# Side-chain swaps in a nanobody against a DUF1476 protein

The target is a DUF1476 domain-containing protein from Hyphomicrobiales.

Target sequence: MTTFDKREEAFEKQFVMDEELKFKAAARRNRLLGLWAAERLGLAGTEADSYARQVVVAEFDEGGDNAVVAKVNGDLAAKGVNPGEEEIRARMDELMAKAVAQVKAGL

Starting nanobody, numbered sequentially along the chain: QVQLQESGGGLVQAGGSLRVSCAASGRTSSILLVAWFRQAPGKEREFLAAMVLRAYTKYGDSVRGRFTISRDYAKNSVDLQLDGLRPEDTAVYYCAAGDNIDLDWGPGGFDYWGQGTQVTVSS

Folding the sequences together gives this model.
Amino acid sequence: MTTFDKREEAFEKQFVMDEELKFKAAARRNRLLGLWAAERLGLAGTEADSYARQVVVAEFDEGGDNAVVAKVNGDLAAKGVNPGEEEIRARMDELMAKAVAQVKAGL
Amino acid sequence: QVQLQESGGGLVQAGGSLRVSCAASGRTSSILLVAWFRQAPGKEREFLAAMVLRAYTKYGDSVRGRFTISRDYAKNSVDLQLDGLRPEDTAVYYCAAGDNIDLDWGPGGFDYWGQGTQVTVSS
């Protein structure tokens, strides 16, 4: 790895989301996913907010994205709404872009 | 509902080290964030460090790599190791806790506060 390679890598990393933005965006994404799932679970108001908080906690307590997918998929399947893990991961990807924009905007 | 108790403050010579500890009691299941702040006389409370569950650790700009936040599982506490202490580190050190992970790390984002532990660094 030459000095020029390290400079080029540094420029690429300037466009990479920093760790705090990554953390806040992931938490926001999971809140959005939780609200999406809560609607399909028939939850509203404070119950929907409480569910979304549980989805956020699922990532940050021990399990990362896999725990989030398992929780949301399992909860929906128990209600007879069975999207499958692939659909939930696709939803998370879509919501990540929205979450990044919201965090950057201070929303 | 949540009570926070700091310990480990005291008098130390410049260049020395201290470890301050934060123990929580009460309805601790509602806590997602634990943070350390300090306040010197006549100054605003200054953010030092925070832990969010097991996922994220944030340090304030003024820490300068001298302070380390960690969880002590034997004491069931969140600790702040203070190394390379200087007279300007003299302050009351506060533990704070809350559940708002969208906060900007300012003191207004934390719902629970301890009474503080004094750290005094002599020259």

All structures and binding effects described here are computed, not measured.

## Round 1: L53W

Binder L53, in CDR2, rests against target F60. With L53W, the nanobody is predicted to bind worse, so the starting design remains the running best. Tryptophan keeps the F60 contact and hydrogen-bonds to that residue's backbone, but binder A55 loses touch with F60. The larger ring may be accommodated at its neighbor's expense.

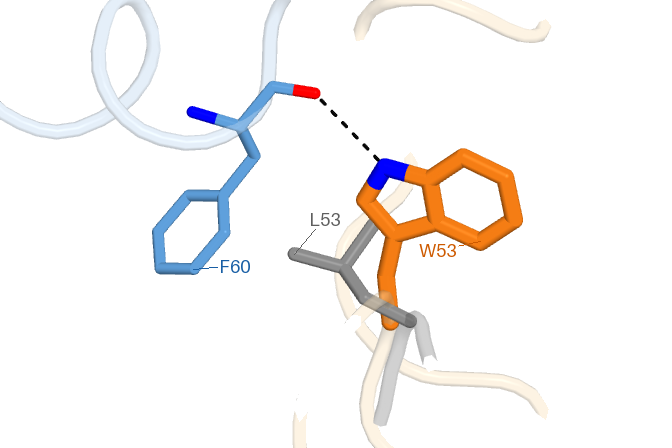
L53W beside target F60, with the old side chain gray, the new one orange and target residues blue. In every panel, a dashed line is a polar contact in that particular model; the discussion ignores those that don't recur across predictions.

## Round 2: R54H

Binder R54, also in CDR2, only grazes target F60, D61 and E62. R54H leaves predicted binding about the same and is not kept. Histidine lies against D61 and E62, and its backbone hydrogen-bonds to that of F60. These added contacts bring no evident benefit.

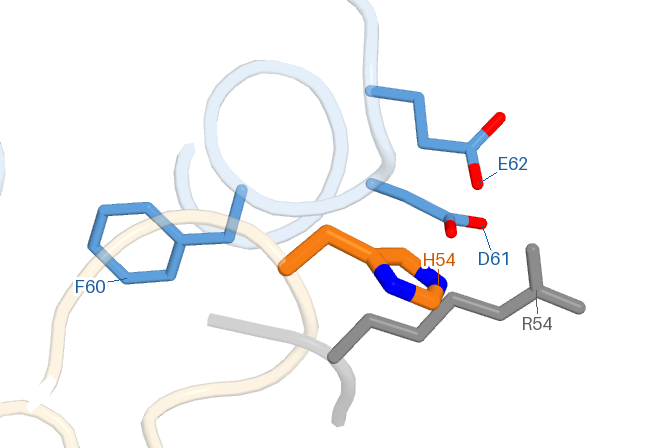
R54H with target F60, D61 and E62.

## Round 3: D102L

In CDR3, binder D102 forms a salt bridge with target R28. D102L is expected neither to help nor to hurt, and aspartate stays. Leucine merely brushes target K24, A27, R28 and R31. The salt bridge thus seems dispensable, perhaps because pairing the charges only just repays the cost of taking them out of water.

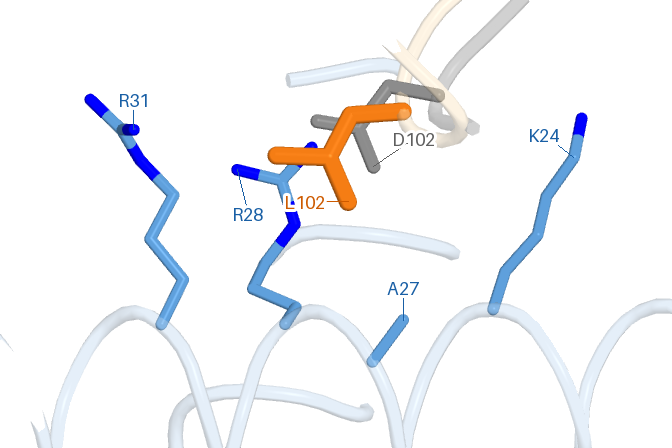
D102L with target K24, A27, R28 and R31.

## Round 4: I101V

Binder I101 in CDR3 sits against target A27 and V56. Shortening it with I101V makes little difference to predicted binding, and the running best stands. Valine retains A27 and trades V56 for target F23. Either branched, nonpolar side chain apparently suits this hydrophobic surface.

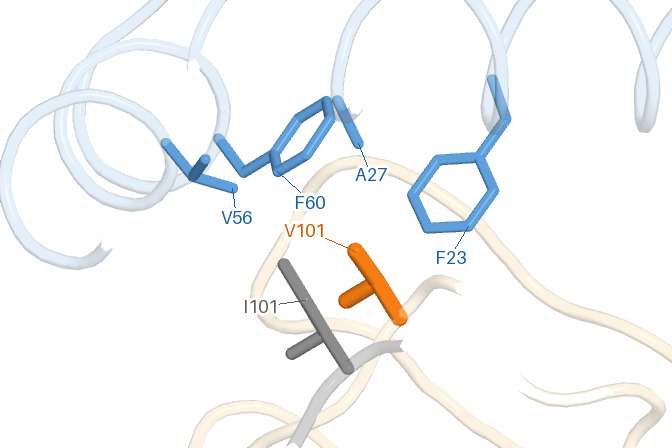
I101V with target F23, A27, V56 and F60.

## Round 5: Y56N

The ring of binder Y56, in CDR2, lies against target E20 and F23. The Y56N variant is predicted to bind far more weakly and is discarded. It cannot be placed reliably on the target, so its contacts are unknown. A small polar amide probably cannot replace the broad aromatic surface next to F23.

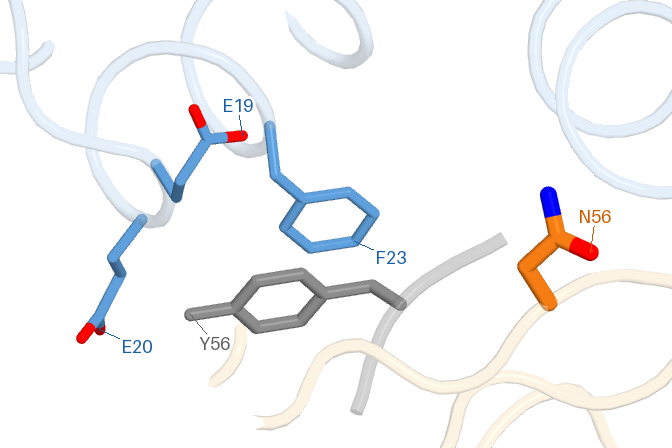
Y56N laid onto the earlier design's pose, with target E19, E20 and F23.

## Round 6: L32Y

Binder L32, in CDR1, contacts target V57. L32Y is expected to help, and the variant becomes the running best. Tyrosine keeps V57, reaches target F60 and hydrogen-bonds to target R53. Nearby, binder V52 also gains contact with F60. The longer aromatic side chain likely covers more of this nonpolar patch than leucine can.

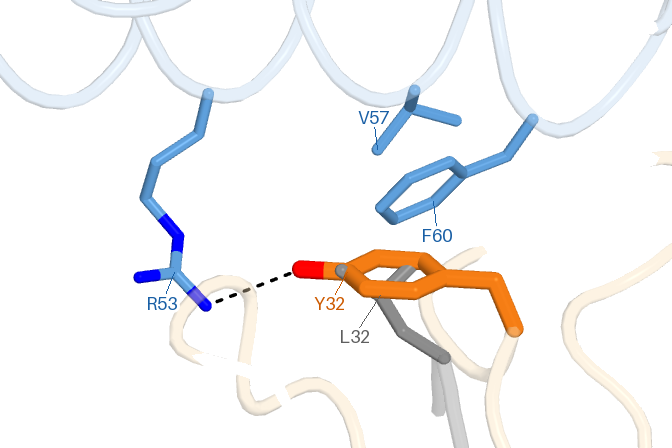
L32Y with target R53, V57 and F60.

## Round 7: Y56F and D99W

Binder Y56 contacts target E20 and F23, while binder D99 in CDR3 holds target R53 through a salt bridge and a backbone hydrogen bond. Together, Y56F and D99W are expected to hurt, and neither is kept.

The nanobody settles in a different position. F56 keeps the old contacts and adds target E19, but W99 hardly reaches target R53. Binder Y32 loses its hydrogen bond, and binder L53 leaves target F60 and D61. This rearrangement may explain the loss, which cannot be assigned to either swap alone.

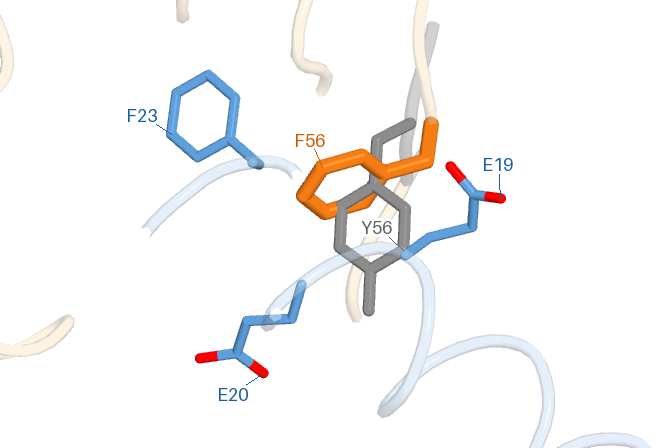
Y56F with target E19, E20 and F23, the old binder laid onto the new pose.

## Round 8: L53Y

In the running best, binder L53 touches target F60 and D61. Predicted binding is much worse with L53Y, so leucine stays. No dependable binding arrangement emerges. One possibility is that a rigid ring fits poorly here in this design, where binder Y32 already leans on F60.

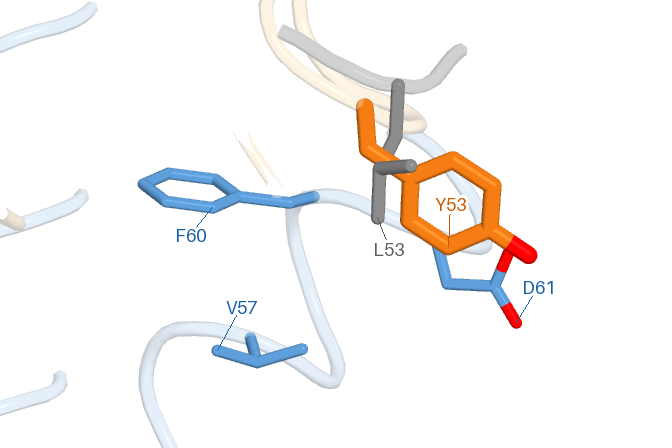
L53Y laid onto the earlier design's pose, with target V57, F60 and D61.

## Round 9: L53W

L53W is now tried with binder Y32 present, replacing the leucine that touches target F60 and D61. This variant is predicted to bind far more weakly and is dropped. Its placement on the target is also uncertain. Crowding among these particular neighbors is plausible, but there are no reliable contacts to confirm it.

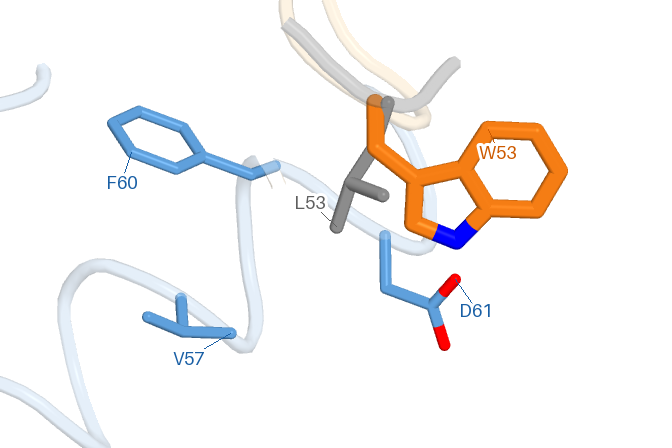
L53W laid onto the earlier design's pose, with target V57, F60 and D61.

## Round 10: R54N and D99W

Binder R54 now forms a salt bridge with target E62, and binder D99 forms one with target R53, along with a backbone hydrogen bond. With R54N and D99W, the nanobody is predicted to bind more tightly, and both swaps enter the running best.

N54 makes no lasting contact, whereas W99 spreads across target R53, V56 and V57. Binder Y32 moves from V57 to V56 and gives up its hydrogen bond, while binder Y56 gains one to target E20. Burying nonpolar surface may outweigh the lost salt bridges, although the two swaps' contributions are not separated.

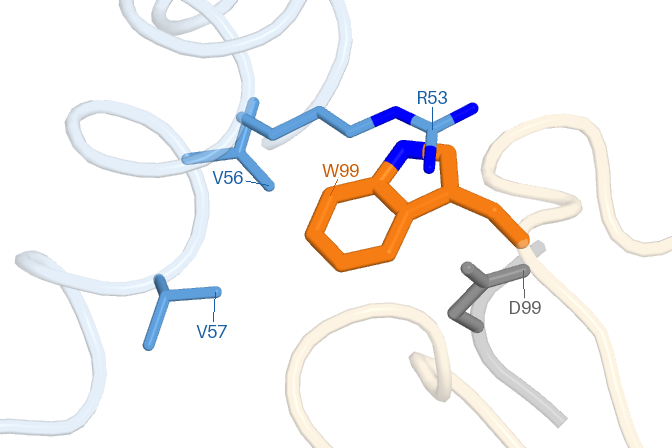
D99W with target R53, V56 and V57.

## Round 11: D102E

D102E lengthens the binder side chain that pairs with target R28, preserving its charge. The swap is expected to hurt greatly and is rejected. Glutamate finds no consistent partner on the target. Since leucine is tolerated here in the starting design, the missing salt bridge alone is an unlikely explanation, and the contacts leave the size of the loss unexplained.

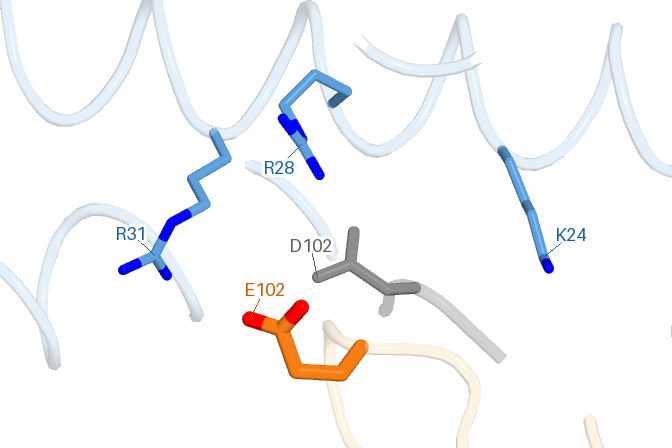
D102E with target K24, R28 and R31.

## Round 12: Y32L and W99N

Binder Y32 contacts target V56 and F60, and binder W99 covers target R53, V56 and V57. Combining Y32L with W99N gives a design predicted to bind far worse, so both rings stay. L32 only skims target R53 and V57, and N99 touches just R53. Binder Y56 also loses its hydrogen bond to target E20. Uncovering the hydrophobic patch is the likely cost, but this pair does not show which swap matters more.

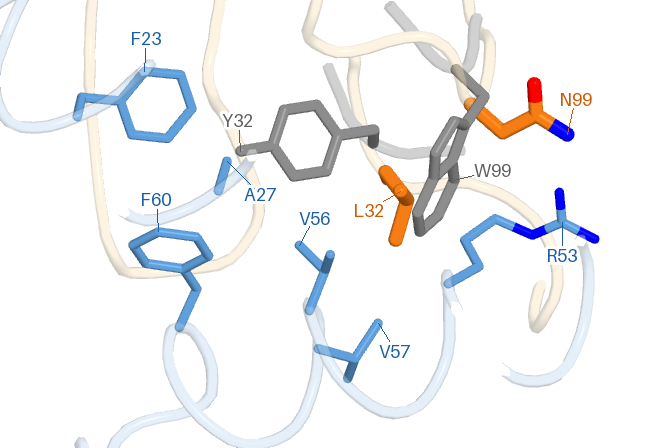
Y32L and W99N with target F23, A27, R53, V56, V57 and F60.

## Round 13: W99N

W99N alone removes the binder ring lying over target R53, V56 and V57. Binding is predicted to be weaker, and the running best is unchanged. Asparagine makes a backbone hydrogen bond with target R53 but leaves the valines. The nanobody repositions, and binder Y56 loses its hydrogen bond to target E20. Tryptophan's nonpolar coverage therefore appears to contribute in this design.

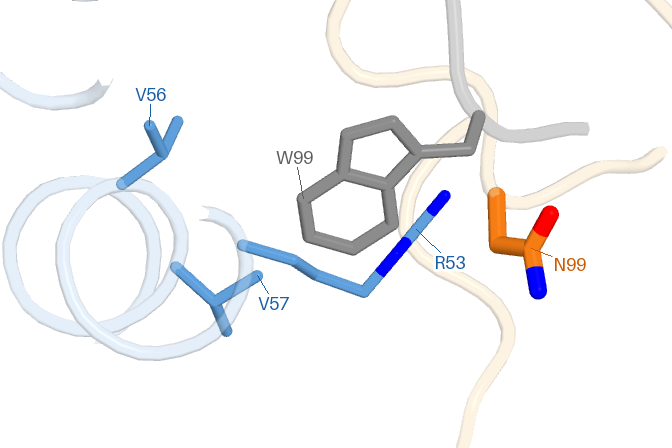
W99N with target R53, V56 and V57.

## Round 14: W99Y

W99Y offers a different aromatic ring where binder W99 meets target R53, V56 and V57. It is expected to hurt severely and is not adopted. The variant has no trustworthy placement on the target. Aromatic character alone seems insufficient, and tryptophan's particular shape may matter, though why tyrosine fares worse than asparagine is unclear.

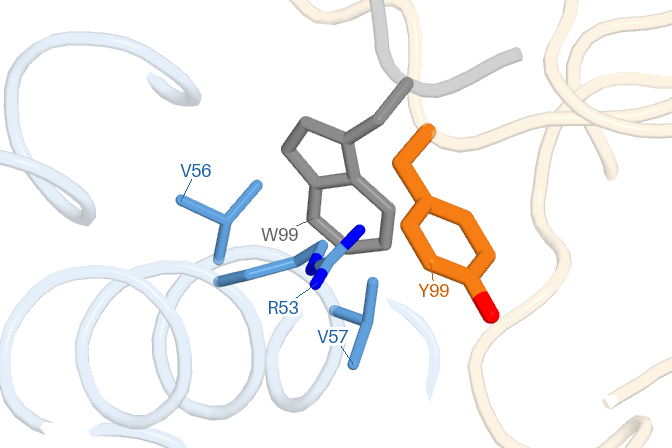
W99Y with target R53, V56 and V57.

## Round 15: I101S

Binder I101 now nestles against target A27 and R31. With I101S, predicted binding is far weaker, so isoleucine is retained. Serine scarcely reaches A27, and target E20 loses both its hydrogen bond from binder Y56 and its contact with binder L103. Given the earlier tolerance of valine, the position probably needs some nonpolar bulk, which serine lacks.

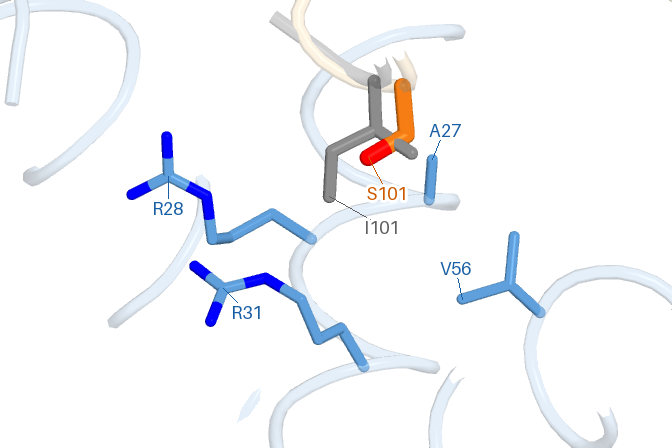
I101S with target A27, R28, R31 and V56.

## Round 16: Y32L

Y32L by itself restores the starting leucine where binder Y32 touches target V56 and F60. The nanobody is predicted to bind much worse, and tyrosine stays. Leucine contacts target F23 instead, while binder Y56 loses F23 and binder W99 loses target V57. The tyrosine seems both to cover the patch and to help seat the other rings.

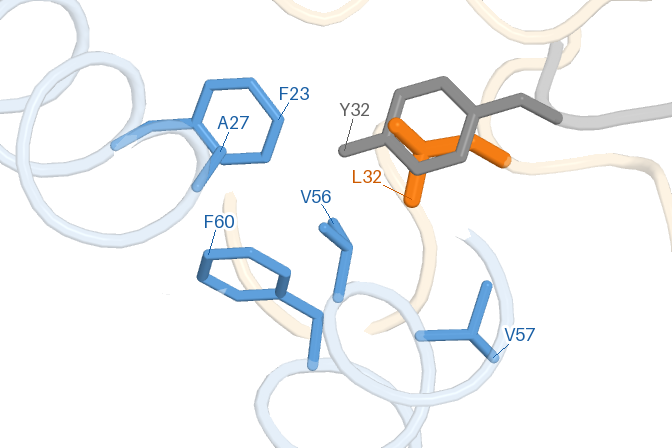
Y32L with target F23, A27, V56, V57 and F60.

## Round 17: L103I

Binder L103, in CDR3, lies along target E20 and K24. L103I is expected to hurt substantially and is set aside. Isoleucine keeps no stable contact with the target. The two residues are isomers, so shape is the likely cause: branching next to the backbone may alter the loop or keep the side chain from reaching the target helix.

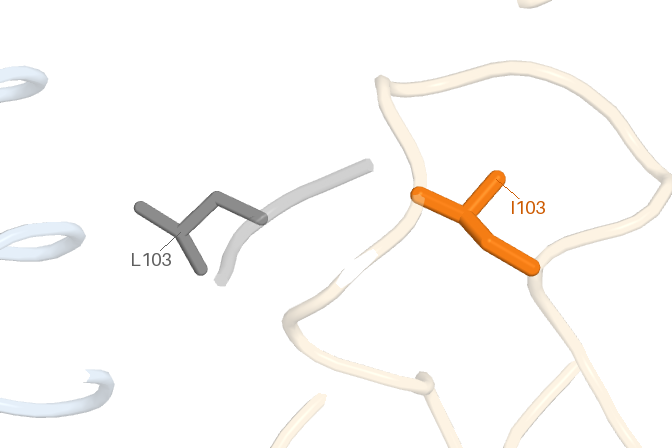
L103I with the old binder laid onto the new pose and no target residue close enough to be drawn.

## Round 18: L53W

Binder L53 contacts target F60, and L53W is now made in a design carrying Y32, N54 and W99. The variant is predicted to bind better and becomes the running best. Tryptophan spans target V57 and F60, and binder V52 regains F60.

The same swap is expected to hurt in rounds 1 and 9, so its value depends on its neighbors. Since round 10, binder Y32 has been off V57, which may leave room for the ring.

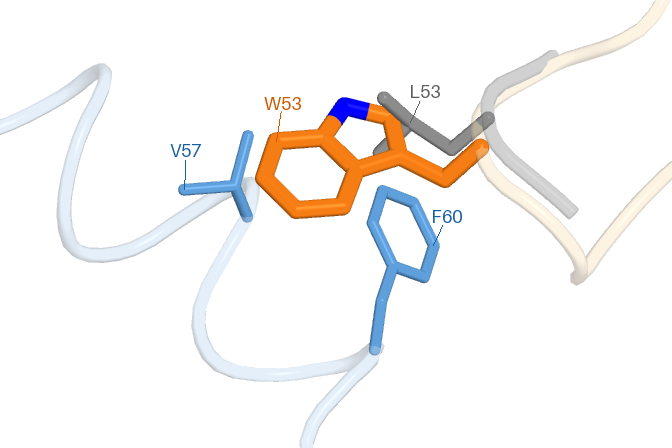
L53W with target V57 and F60.

## What the predictions favor

The best design overall carries L32Y, L53W, R54N and D99W. It is predicted to bind far more tightly than the starting nanobody, with a confidently modelled interface.

Final sequence: QVQLQESGGGLVQAGGSLRVSCAASGRTSSIYLVAWFRQAPGKEREFLAAMVWNAYTKYGDSVRGRFTISRDYAKNSVDLQLDGLRPEDTAVYYCAAGWNIDLDWGPGGFDYWGQGTQVTVSS

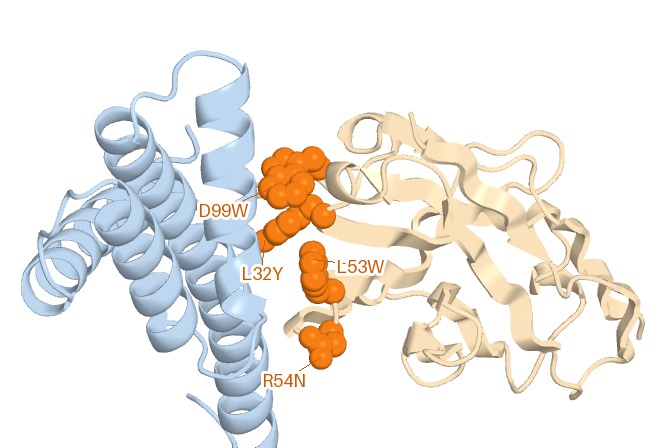
The whole final complex, with the target pale blue, the binder pale orange and side chains that differ from the start as orange spheres.

The predictions favor aromatic coverage of the target's helical patch at V56, V57 and F60. Binder Y32 and W99 supply it, joined by W53 once N54 and W99 are present. Binder V52 and A55 add small nonpolar contacts with target F23 and F60.

On the other target helix, E20 and F23 favor a ring at binder position 56, with binder K58 and W105 providing polar partners for E20. Binder position 101 suits a branched nonpolar residue against target A27, and position 103 suits leucine along target E20 and K24. Binder D102 pairs with target R28, although salt bridges at binder positions 54, 99 and 102 each prove dispensable in at least one modelled design.

The predictions argue against small polar residues at binder positions 56 and 101, leucine at 32, asparagine or tyrosine in place of W99, and a ring at 53 without suitable neighbors. Chemical similarity is no guarantee either, since D102E and L103I both bring large predicted losses.